The target was triosephosphate isomerase from the Parcubacteria group.

Target sequence: MKPLIIANWKMNPITLHEAKQNFGLVKKALKRIKNVRVVVCPPFVFLPVFEPGRRLELGGQDCFWEEKGSFTGEVSPKTLRSLGCRYVILGHSERRIYFGETDEMINKKIKAAFGAGLKVILCVGEKNEGEIQEMQDQLEKDLMGIKKGEINNLILAYEPIWAISGFGGKAASVNEAMEGALFVRKILNKIFGKNLAKKMEILYGGSASQNPRSYIYEAGMNGLVMGGSSARARDFIDLLKTVKGS

Starting nanobody, numbered sequentially along the chain: QVQLVESGGGLVQAGGSLRLSCAASGFTFIIADMGWYRQAPGKEREFVAAIIGRAGITYYADSVKGRFTISRDNAKNTVYLQMNSLKPEDTAVYYCAVPDLREEDRNRDNFYWGQGTQVTVSS

A model of the two together, with the target as the first chain:
């Protein structure tokens, strides 16, 4: 299997010069690093100067649910597509936690992203340890009205919110990540049926830095969503070498 | 500059209650992650409670769950810790903290800390 690795740069780096250097290093390394699929999701302002490459696609960190209009500050999914993006991250925990993004908004964004020809990386996760059932309502609301014919463009990213806070000093274990991913697939089975749900890709979006291969290969996931450290080219290239398939 | 000023500490008998306040300034309060830590004499500073982002998600250490409640008032830029059913083991200096979200690592070395407020619970 060729794991899918999403480099969510978040709000990094600060300068265009550094962004071009870091992207260029990753693109060059991917000429030689095989058996992996990579999507780089930089800040929007850097996308115009980035081009896809071998095993390397581009993604947006968010999009709006309208294709154009009086929505100052928002970015259209069609604009992302026109810049060469094939992916968009939607429903990221930081947007839910810090910026008031709701399941209703996320559902509209998913539909608009599909309409623009983008694959969606939909972030989901329970707020509280042990309360995996919270994701059932989240998934049902986020995916309301999504057709079976559209699911080839849908990828899930599981990130337990309780594990990203860090205040209690507790990262999700490989077993906890596996249980969360299995629950996500169970709900996808309920929504789309067993045959389609079995084929859908689920990525791990929580901390995996100590043991990244285990969160993919032992937990039975299709890849990772990496945070701001992925904007540092050497760290990200080392990760790719570690997790690539055989 | 980030400033955190704790208040509301004091001496209380076991089984009693106290409410701590942390007045905050120098950052965008409504989207911040904020927490309470405590340090007993001779021990390391330990996590007590946190309230996370605009969503206001709360977390508690196991030792205080069900007894302590973290809350905030965005109009006053203030975080509260309501401490009920206090035990002698809760005796500590209580610190308000805010992580610097510009740092990738939420190491305590990257937190801003208040000066602390003493809570003493007598038998």
């Amino acid at each position: 299997m060729k794991p899918l690795i999403i480099a969510n740069w978040k709000m990094n780096p600060i300068t265009l010069h550094e962004a071009k250097q870091n992207f260029g290093l990753v693109k060059k390394a991917l000429k030689r690093i095989k058996n992996v699929r990579v999507v780089v999701c930089p800040p929007f302002v850097f996308l115009p100067v980035f081009e896809p490459g071998r095993r390397l696609e581009l993604g947006g960190q968010d999009c709006f649910w309208e294709e154009k209009g009086s929505f100052t500050g928002e970015v259209s999914p069609k604009t992302l597509r026109s810049l060469g993006c094939r992916y968009v991250i939607l429903g990221h925990s930081e947007r839910r936690i810090y910026f008031g993004e709701t399941d209703e908004m996320i559902n509209k964004k998913i539909k608009a992203a599909f309409g623009a020809g983008l694959k969606v990386i939909l972030c989901v996760g329970e707020k509280n340890e042990g309360e995996i059932q919270e994701m059932q309502d989240q998934l049902e609301k986020d995916l309301m009205g999504i057709k079976k014919g559209e699911i080839n463009n849908l990828i899930l990213a599981y990130e337990p919110i309780w594990a990203i806070s860090g205040f209690g000093g507790k990262a999700a274990s490989v077993n906890e990540a596996m249980e969360g991913a299995l629950f996500v697939r169970k709900i996808l089975n309920k929504i789309f049926g067993k045959n389609l749900a079995k084929k859908m890709e689920i990525l791990y979006g929580g901390s995996a830095s100590q043991n990244p291969r285990s969160y993919i290969y032992e937990a039975g996931m299709n890849g990772l969503v990496m945070g701001g450290s992925s904007a540092r080219a050497r760290d990200f290239i080392d990760l790719l070498k570690t997790v690539k398939g055989s | 500059q980030v400033q955190l000023v704790e208040s509301g500490g004091g001496l209380v008998q076991a089984g009693g209650s106290l409410r701590l306040s942390c007045a905050a300034s120098g950052f965008t309060f409504i989207i911040a992650d904020m927490g309470w830590y405590r340090q007993a004499p001779g021990k390391e500073r330990e996590f007590v409670a946190a309230i996370i982002g605009r969503a206001g998600i709360t977390y508690y250490a196991d030792s205080v769950k069900g007894r302590f409640t973290i809350s905030r008032d965005n109009a006053k830029n203030t975080v509260y810790l309501q401490m009920n059913s206090l035990k002698p083991e809760d005796t500590a200096v209580y610190y308000c903290a805010v992580p610097d979200l510009r740092e990738e690592d939420r190491n305590r070395d990257n937190f801003y800390w208040g000066q602390g407020t003493q809570v003493t619970v007598s038998s």

All structures and binding effects described here were predicted by a model, and experiments might show something different.

The first step, Asn107→Thr in the binder's CDR3, left predicted affinity about the same. Neither side chain made a lasting contact with the target, so this exchange of small polar residues probably had little to act on. The starting design remained the parent sequence, the best so far and the one on which the next change was made.

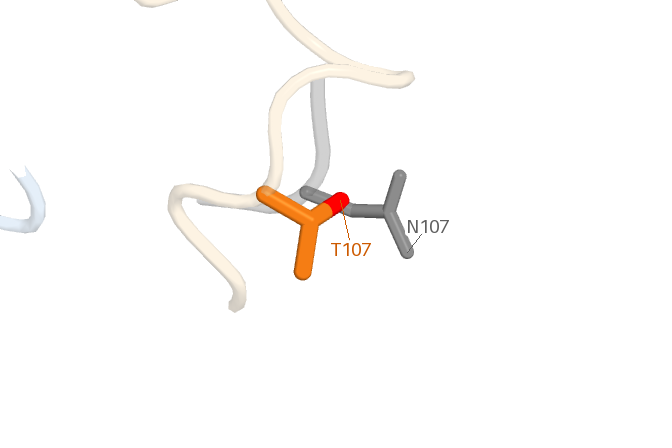
Asn107→Thr, with the old side chain in gray and the new one in orange; target residues are blue in these close-ups, though none is near enough to appear here. Only one of the repeated predictions is pictured each time, with dashes for its possible hydrogen bonds; the text goes by what most predictions agree on, which may be fewer bonds.

Glu104→Asp, also in CDR3, lowered predicted affinity. The glutamate had rested against the target's Gly228 and hydrogen-bonded to the backbone of Ser229, both in a helix. With aspartate, the model could not place the binder reliably, so there were no new contacts to inspect. Aspartate keeps the negative charge but is one methylene shorter, which suggests that reach mattered here. The change was dropped.

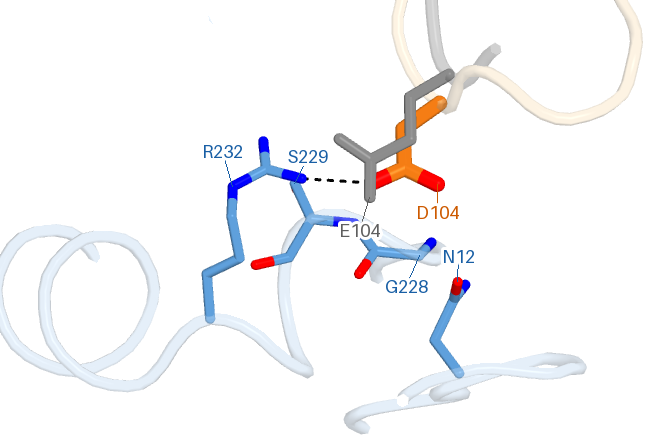
Glu104→Asp, with target residues Asn12, Gly228, Ser229 and Arg232.

With Arg106→Gln in CDR3, predicted affinity was lower. The arginine had formed hydrogen bonds to the target's Tyr98 and to the backbone of Ser165, linking separate stretches of the target chain. Glutamine can also donate hydrogen bonds, but it is shorter and uncharged and may have been unable to span that gap. The variant's binding mode was uncertain, and arginine stayed.

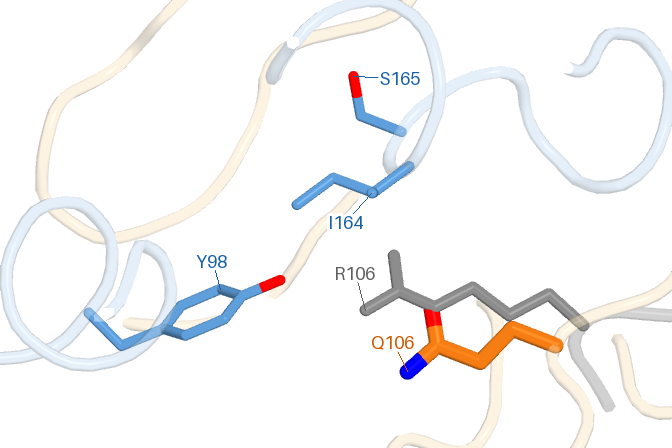
Arg106→Gln, with target residues Tyr98, Ile164 and Ser165.

The next step combined Asp33→Met + Arg54→Asp, and predicted affinity fell. Asp33, in CDR1, had hydrogen-bonded to the target's Tyr98 and lain against both that ring and Phe167. Arg54, in CDR2, had made a main-chain hydrogen bond with the target's Ile97, leaned on Tyr98 and bonded to its backbone.

Methionine lacks the carboxylate of Asp33, while aspartate has neither the length nor the donor groups of Arg54. Either change could have loosened the hold on Tyr98, but they were made together and gave no dependable structure. Neither was kept.

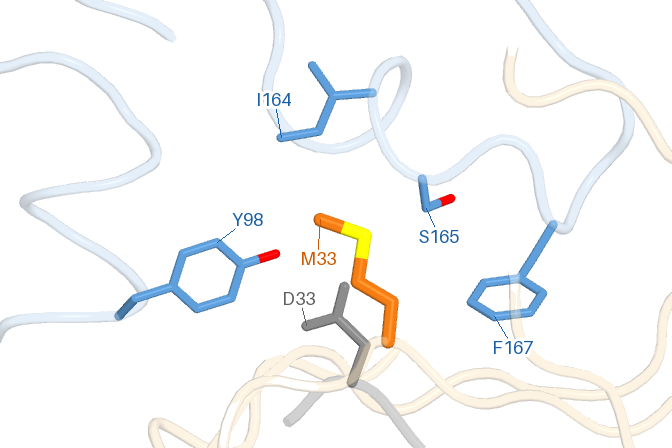
Asp33→Met, with target residues Tyr98, Ile164, Ser165 and Phe167.

Glu104→Lys in CDR3 gave a much lower predicted affinity and was rejected. It removed the carboxylate from the residue that had met the target's Gly228 and Ser229, and the resulting complex was poorly defined. Lysine cannot accept a hydrogen bond from a backbone amide, and its positive charge may have been repelled by the target's nearby Arg232. Taken with the milder loss from aspartate, this suggested that the site favored both a negative charge and the length of glutamate.

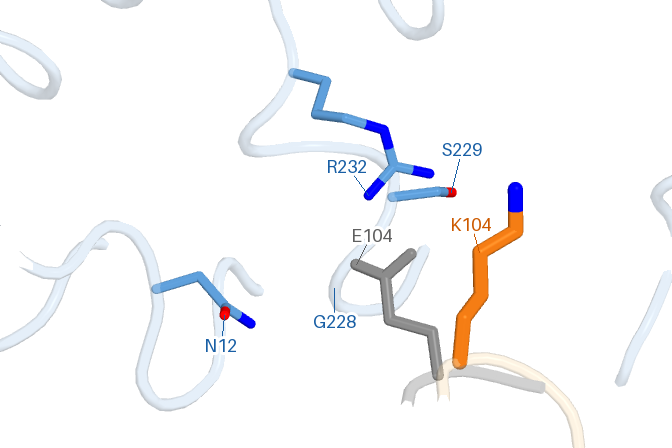
Glu104→Lys, with target residues Asn12, Gly228, Ser229 and Arg232.

Predicted affinity dropped sharply with Ile52→Tyr + Ile57→Phe, both in CDR2. Ile52 had fitted against Ser165 and Phe167 in a target loop, and Ile57 had lain along the target's Lys127. Aromatic rings are larger and flatter than isoleucine and may have crowded these surfaces. No trustworthy arrangement emerged to show which change mattered more, and both isoleucines were retained.

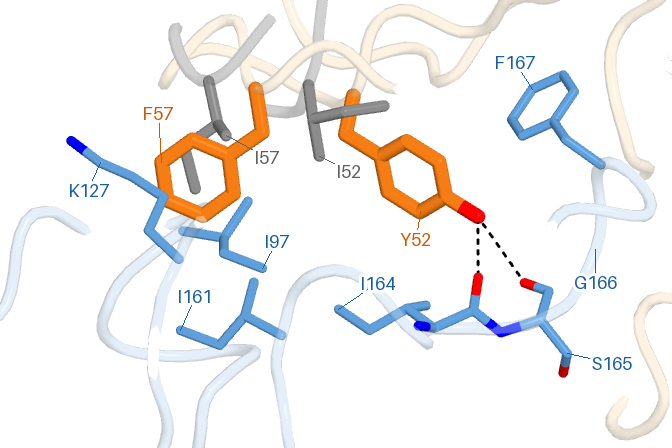
Ile52→Tyr + Ile57→Phe, with target residues including Ile97, Lys127, Ser165 and Phe167.

Arg106→Ala in CDR3 reduced predicted affinity and was discarded. A methyl group cannot supply the hydrogen bonds that arginine had made to the target's Tyr98 and Ser165, and the binder's placement was again uncertain. Since glutamine had also fallen short, polarity alone seemed insufficient, and the long reach and guanidinium group of arginine were probably what suited this position.

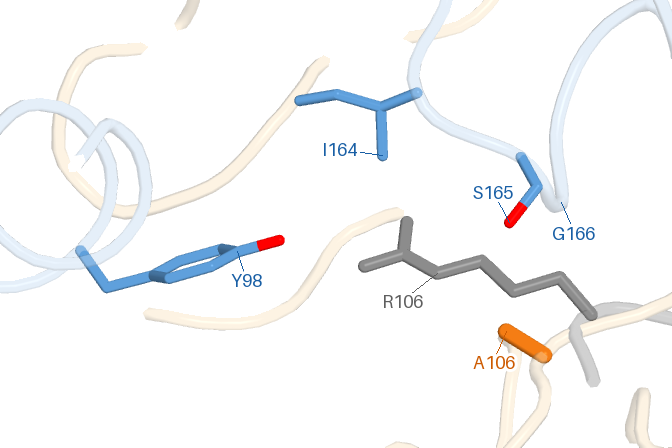
Arg106→Ala, with target residues Tyr98, Ile164, Ser165 and Gly166.

For Arg54→Lys + Ile57→Gly in CDR2, predicted affinity was far lower. Lysine preserved the charge of Arg54 but not its flat guanidinium group, which may have suited the contact with the target's Tyr98. Glycine removed the side chain that had touched the target's Lys127 and probably made the loop more flexible. The model found no convincing complex, and the loss could not be assigned to either change alone. The parent sequence stayed as it was.

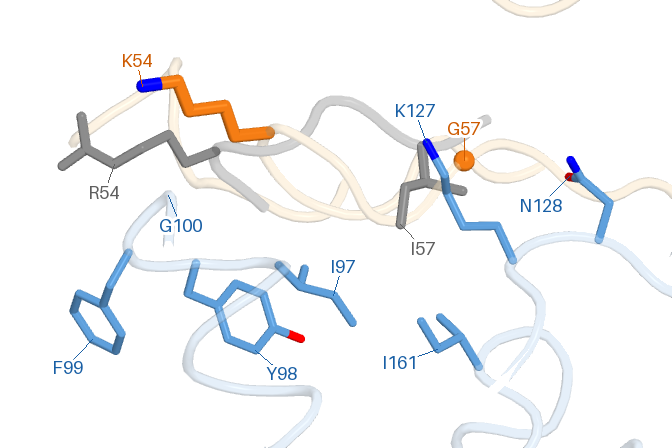
Arg54→Lys + Ile57→Gly, with target residues including Ile97, Tyr98, Lys127 and Asn128.

Arg108→Glu in CDR3 raised predicted affinity. Neither residue had a stable contact with the target, but elsewhere the binder's framework residue Tyr37 gained a hydrogen bond to the backbone of the target's Gly168. The charge reversal may have shifted CDR3 or altered the overall electrostatics, though the contacts did not reveal how. This variant became the parent sequence.

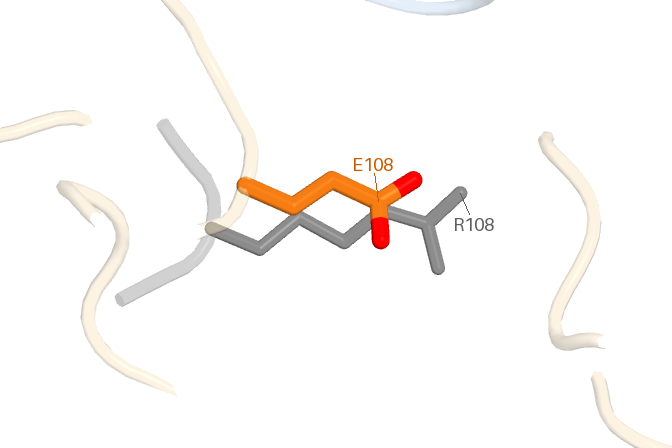
Arg108→Glu, with no target residue close enough to be drawn.

Asp33→His in CDR1 cut predicted affinity steeply. The aspartate had sat between the target's Tyr98 and Phe167, hydrogen-bonding to the tyrosine, and the histidine variant had no reliable binding mode. Histidine can form hydrogen bonds too, but it is bulkier and lacks the negative charge, so a compact carboxylate appeared to fit better between these rings. Asp33 was left in place.

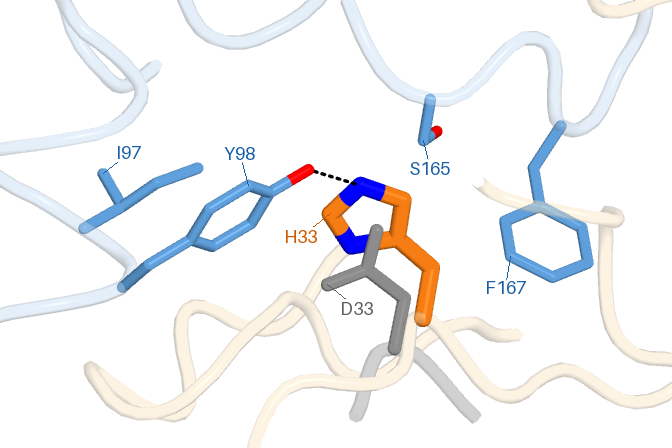
Asp33→His, with target residues Ile97, Tyr98, Ser165 and Phe167.

After Pro99→Ala in the binder's CDR3, predicted affinity was higher. The proline had pressed against the target's Phe167, whereas alanine only grazed it, and the binder's Asp33 also lost its contact with that ring. The gain therefore came with less packing, and the contacts did not account for it. One possibility is that removing proline's backbone constraint let CDR3 settle more comfortably. Ala99 joined Glu108 in the parent sequence.

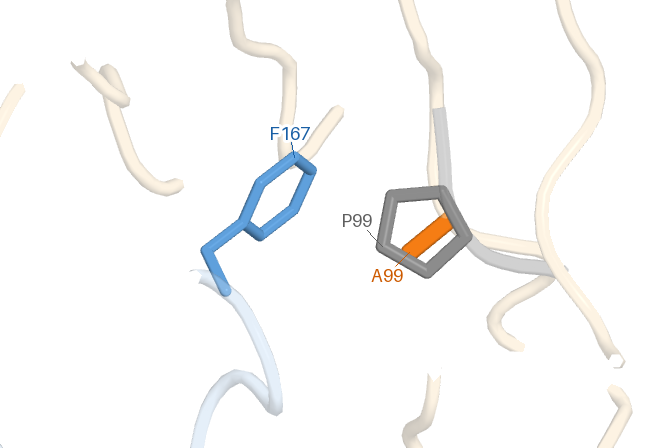
Pro99→Ala, with target residue Phe167.

Asp33→Thr + Tyr59→Phe led to a much lower predicted affinity. Asp33, in CDR1, had still been touching and hydrogen-bonding to the target's Tyr98. Tyr59, in CDR2, had lain against the target's Trp162 while bonding to the backbone of Lys127.

Phenylalanine keeps the ring but lacks the hydroxyl for such a bond, and threonine replaces a carboxylate with a neutral, branched group. Both losses were plausible causes, but they were not separated, and the binder's position was unresolved. The pair was set aside.

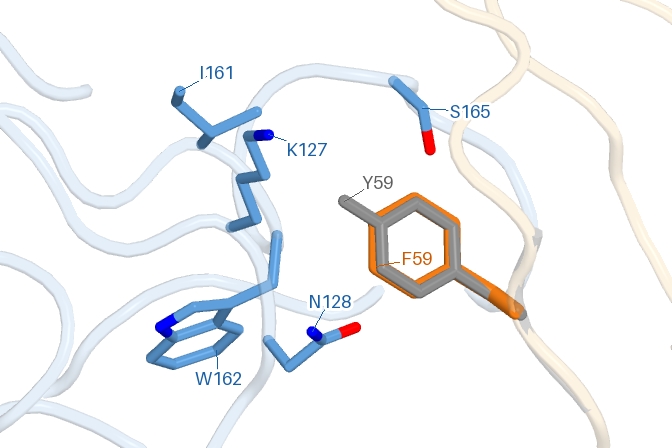
Tyr59→Phe, with target residues including Lys127, Asn128 and Trp162.

Predicted affinity was far lower with Gly35→Ile in CDR1. Glycine had hardly reached the target's Phe167, and isoleucine made full contact with it. However, the binder's Tyr37 lost both its contact with Phe167 and its hydrogen bond to the Gly168 backbone, and the binder's Ile52 came away from Ser165. The added bulk probably took up room that the target's loop needed, so that a new hydrophobic contact came at the expense of the surrounding fit. Glycine was retained.

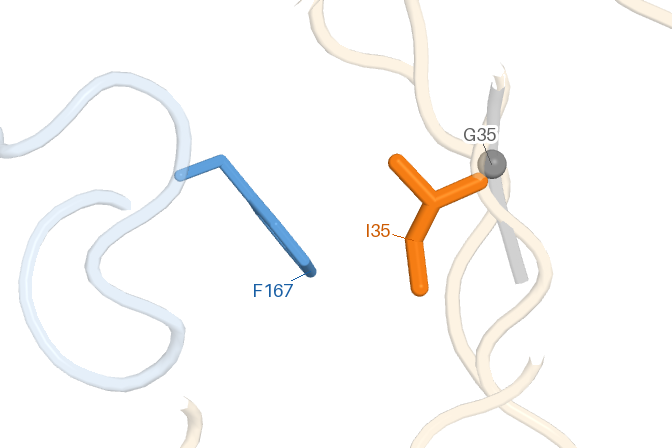
Gly35→Ile, with target residue Phe167.

Asn107→Thr was tried again, now in a CDR3 carrying Ala99 and Glu108, and predicted affinity was essentially unchanged. As before, neither asparagine nor threonine engaged the target consistently. The position seemed indifferent to this exchange in both backgrounds, and the parent sequence kept Asn107.

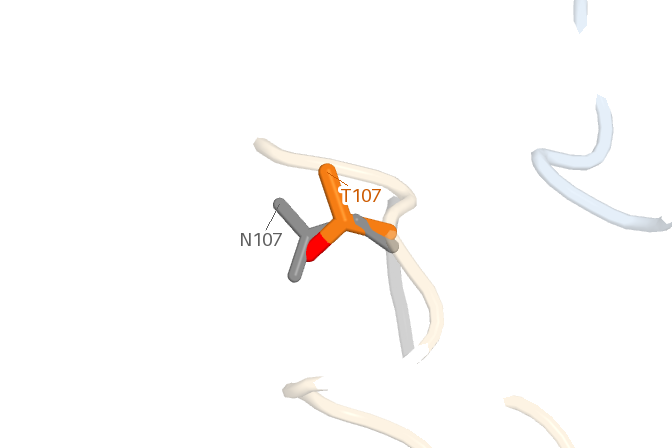
Asn107→Thr, with no target residue within drawing range.

The step Thr58→Ile + Glu103→Lys yielded a higher predicted affinity. In CDR2, Thr58 had made no persistent contact with the target, and isoleucine only brushed the target's Asn128. In CDR3, neither glutamate nor lysine at position 103 held a contact. So light a touch offered little explanation, and an indirect effect on loop shape or charge could not be traced to either change. Both were carried into the parent sequence.

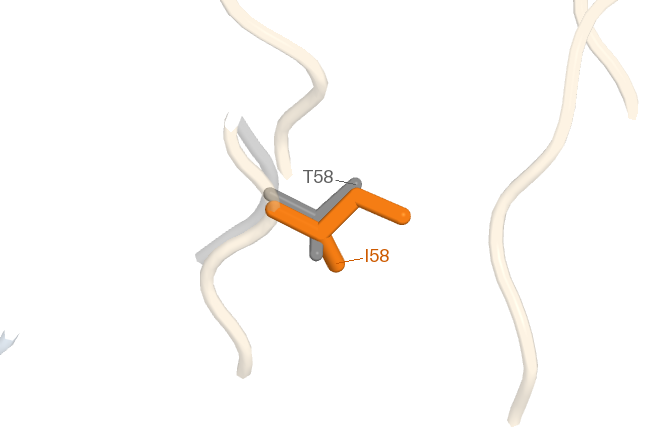
Thr58→Ile, with no target residue near enough to be shown.

With Ala50→Gly + Leu101→Val, predicted affinity fell a long way. Ala50, in CDR2, had supported the target's Phe167, which glycine scarcely reached. Leu101, in CDR3, had been resting on the target's Tyr98 in the parent sequence, and the shorter valine lost that contact.

The interface also shifted: the binder's Tyr37 bonded to the backbone of the target's Gly166 instead of Gly168, and the binder's Ile57 picked up a contact with Ile97. These new contacts apparently did not make up for thinner packing around the target's aromatic rings, though the share of each change was unknown. Neither was adopted.

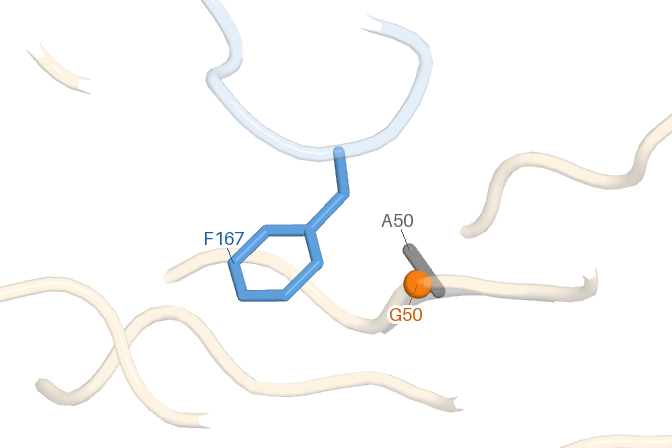
Ala50→Gly, with target residue Phe167.

The best design overall carried Thr58→Ile + Pro99→Ala + Glu103→Lys + Arg108→Glu. Its predicted affinity was much higher than that of the starting design, and its interface was modelled with confidence.

Final sequence: QVQLVESGGGLVQAGGSLRLSCAASGFTFIIADMGWYRQAPGKEREFVAAIIGRAGIIYYADSVKGRFTISRDNAKNTVYLQMNSLKPEDTAVYYCAVADLRKEDRNEDNFYWGQGTQVTVSS

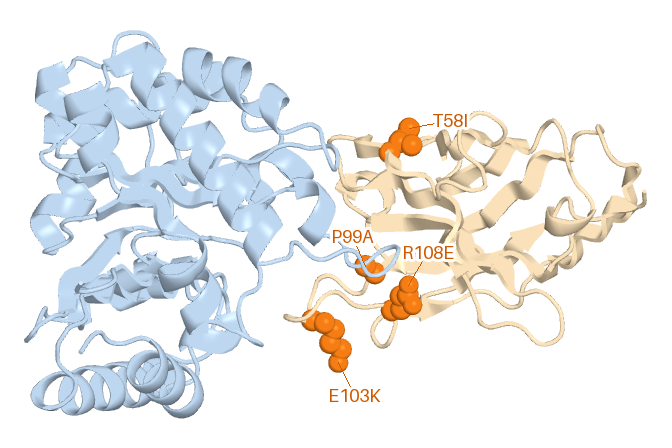
The whole final complex, with the target in pale blue, the binder in pale orange and the side chains that differ from the start as orange spheres.

For this target, the predictions favored a snug hydrophobic cradle for Phe167, formed by the binder's Tyr37, Phe47, Ala50, Ile52 and Phe111. They favored glycine at binder position 35, apparently to leave room for that ring, and the best design had Tyr37 bonded to the backbone of the target's Gly168.

The other main anchor was the target's Ile97 and Tyr98. The binder's Arg54 and Ala55 made main-chain hydrogen bonds with Ile97, while Asp33, Arg54, Leu101 and Arg106 surrounded Tyr98. Single changes supported a compact acid at binder position 33 and arginine at 106, although the latter's bond to the target's Ser165 was absent from the final model. Position 104 favored a full-length glutamate, which in that model lay against the target's Gly228, hydrogen-bonded to Ser229 and formed a salt bridge with Arg232. The binder's Ile57 met the target's Lys127, and Tyr59 met both Lys127 and Trp162. Like Ala50, Ile52, Arg54 and Leu101, these binder residues were changed only in pairs, so their individual requirements were less certain.

The predictions argued against adding bulk beside the target's Phe167, trimming the packing around Phe167 and Tyr98 together, and shortening or reversing the charge of the binder's polar anchors. The predicted gains came at binder positions 58, 99, 103 and 108, at the edge of the interface or away from it, while the anchoring side chains were left intact.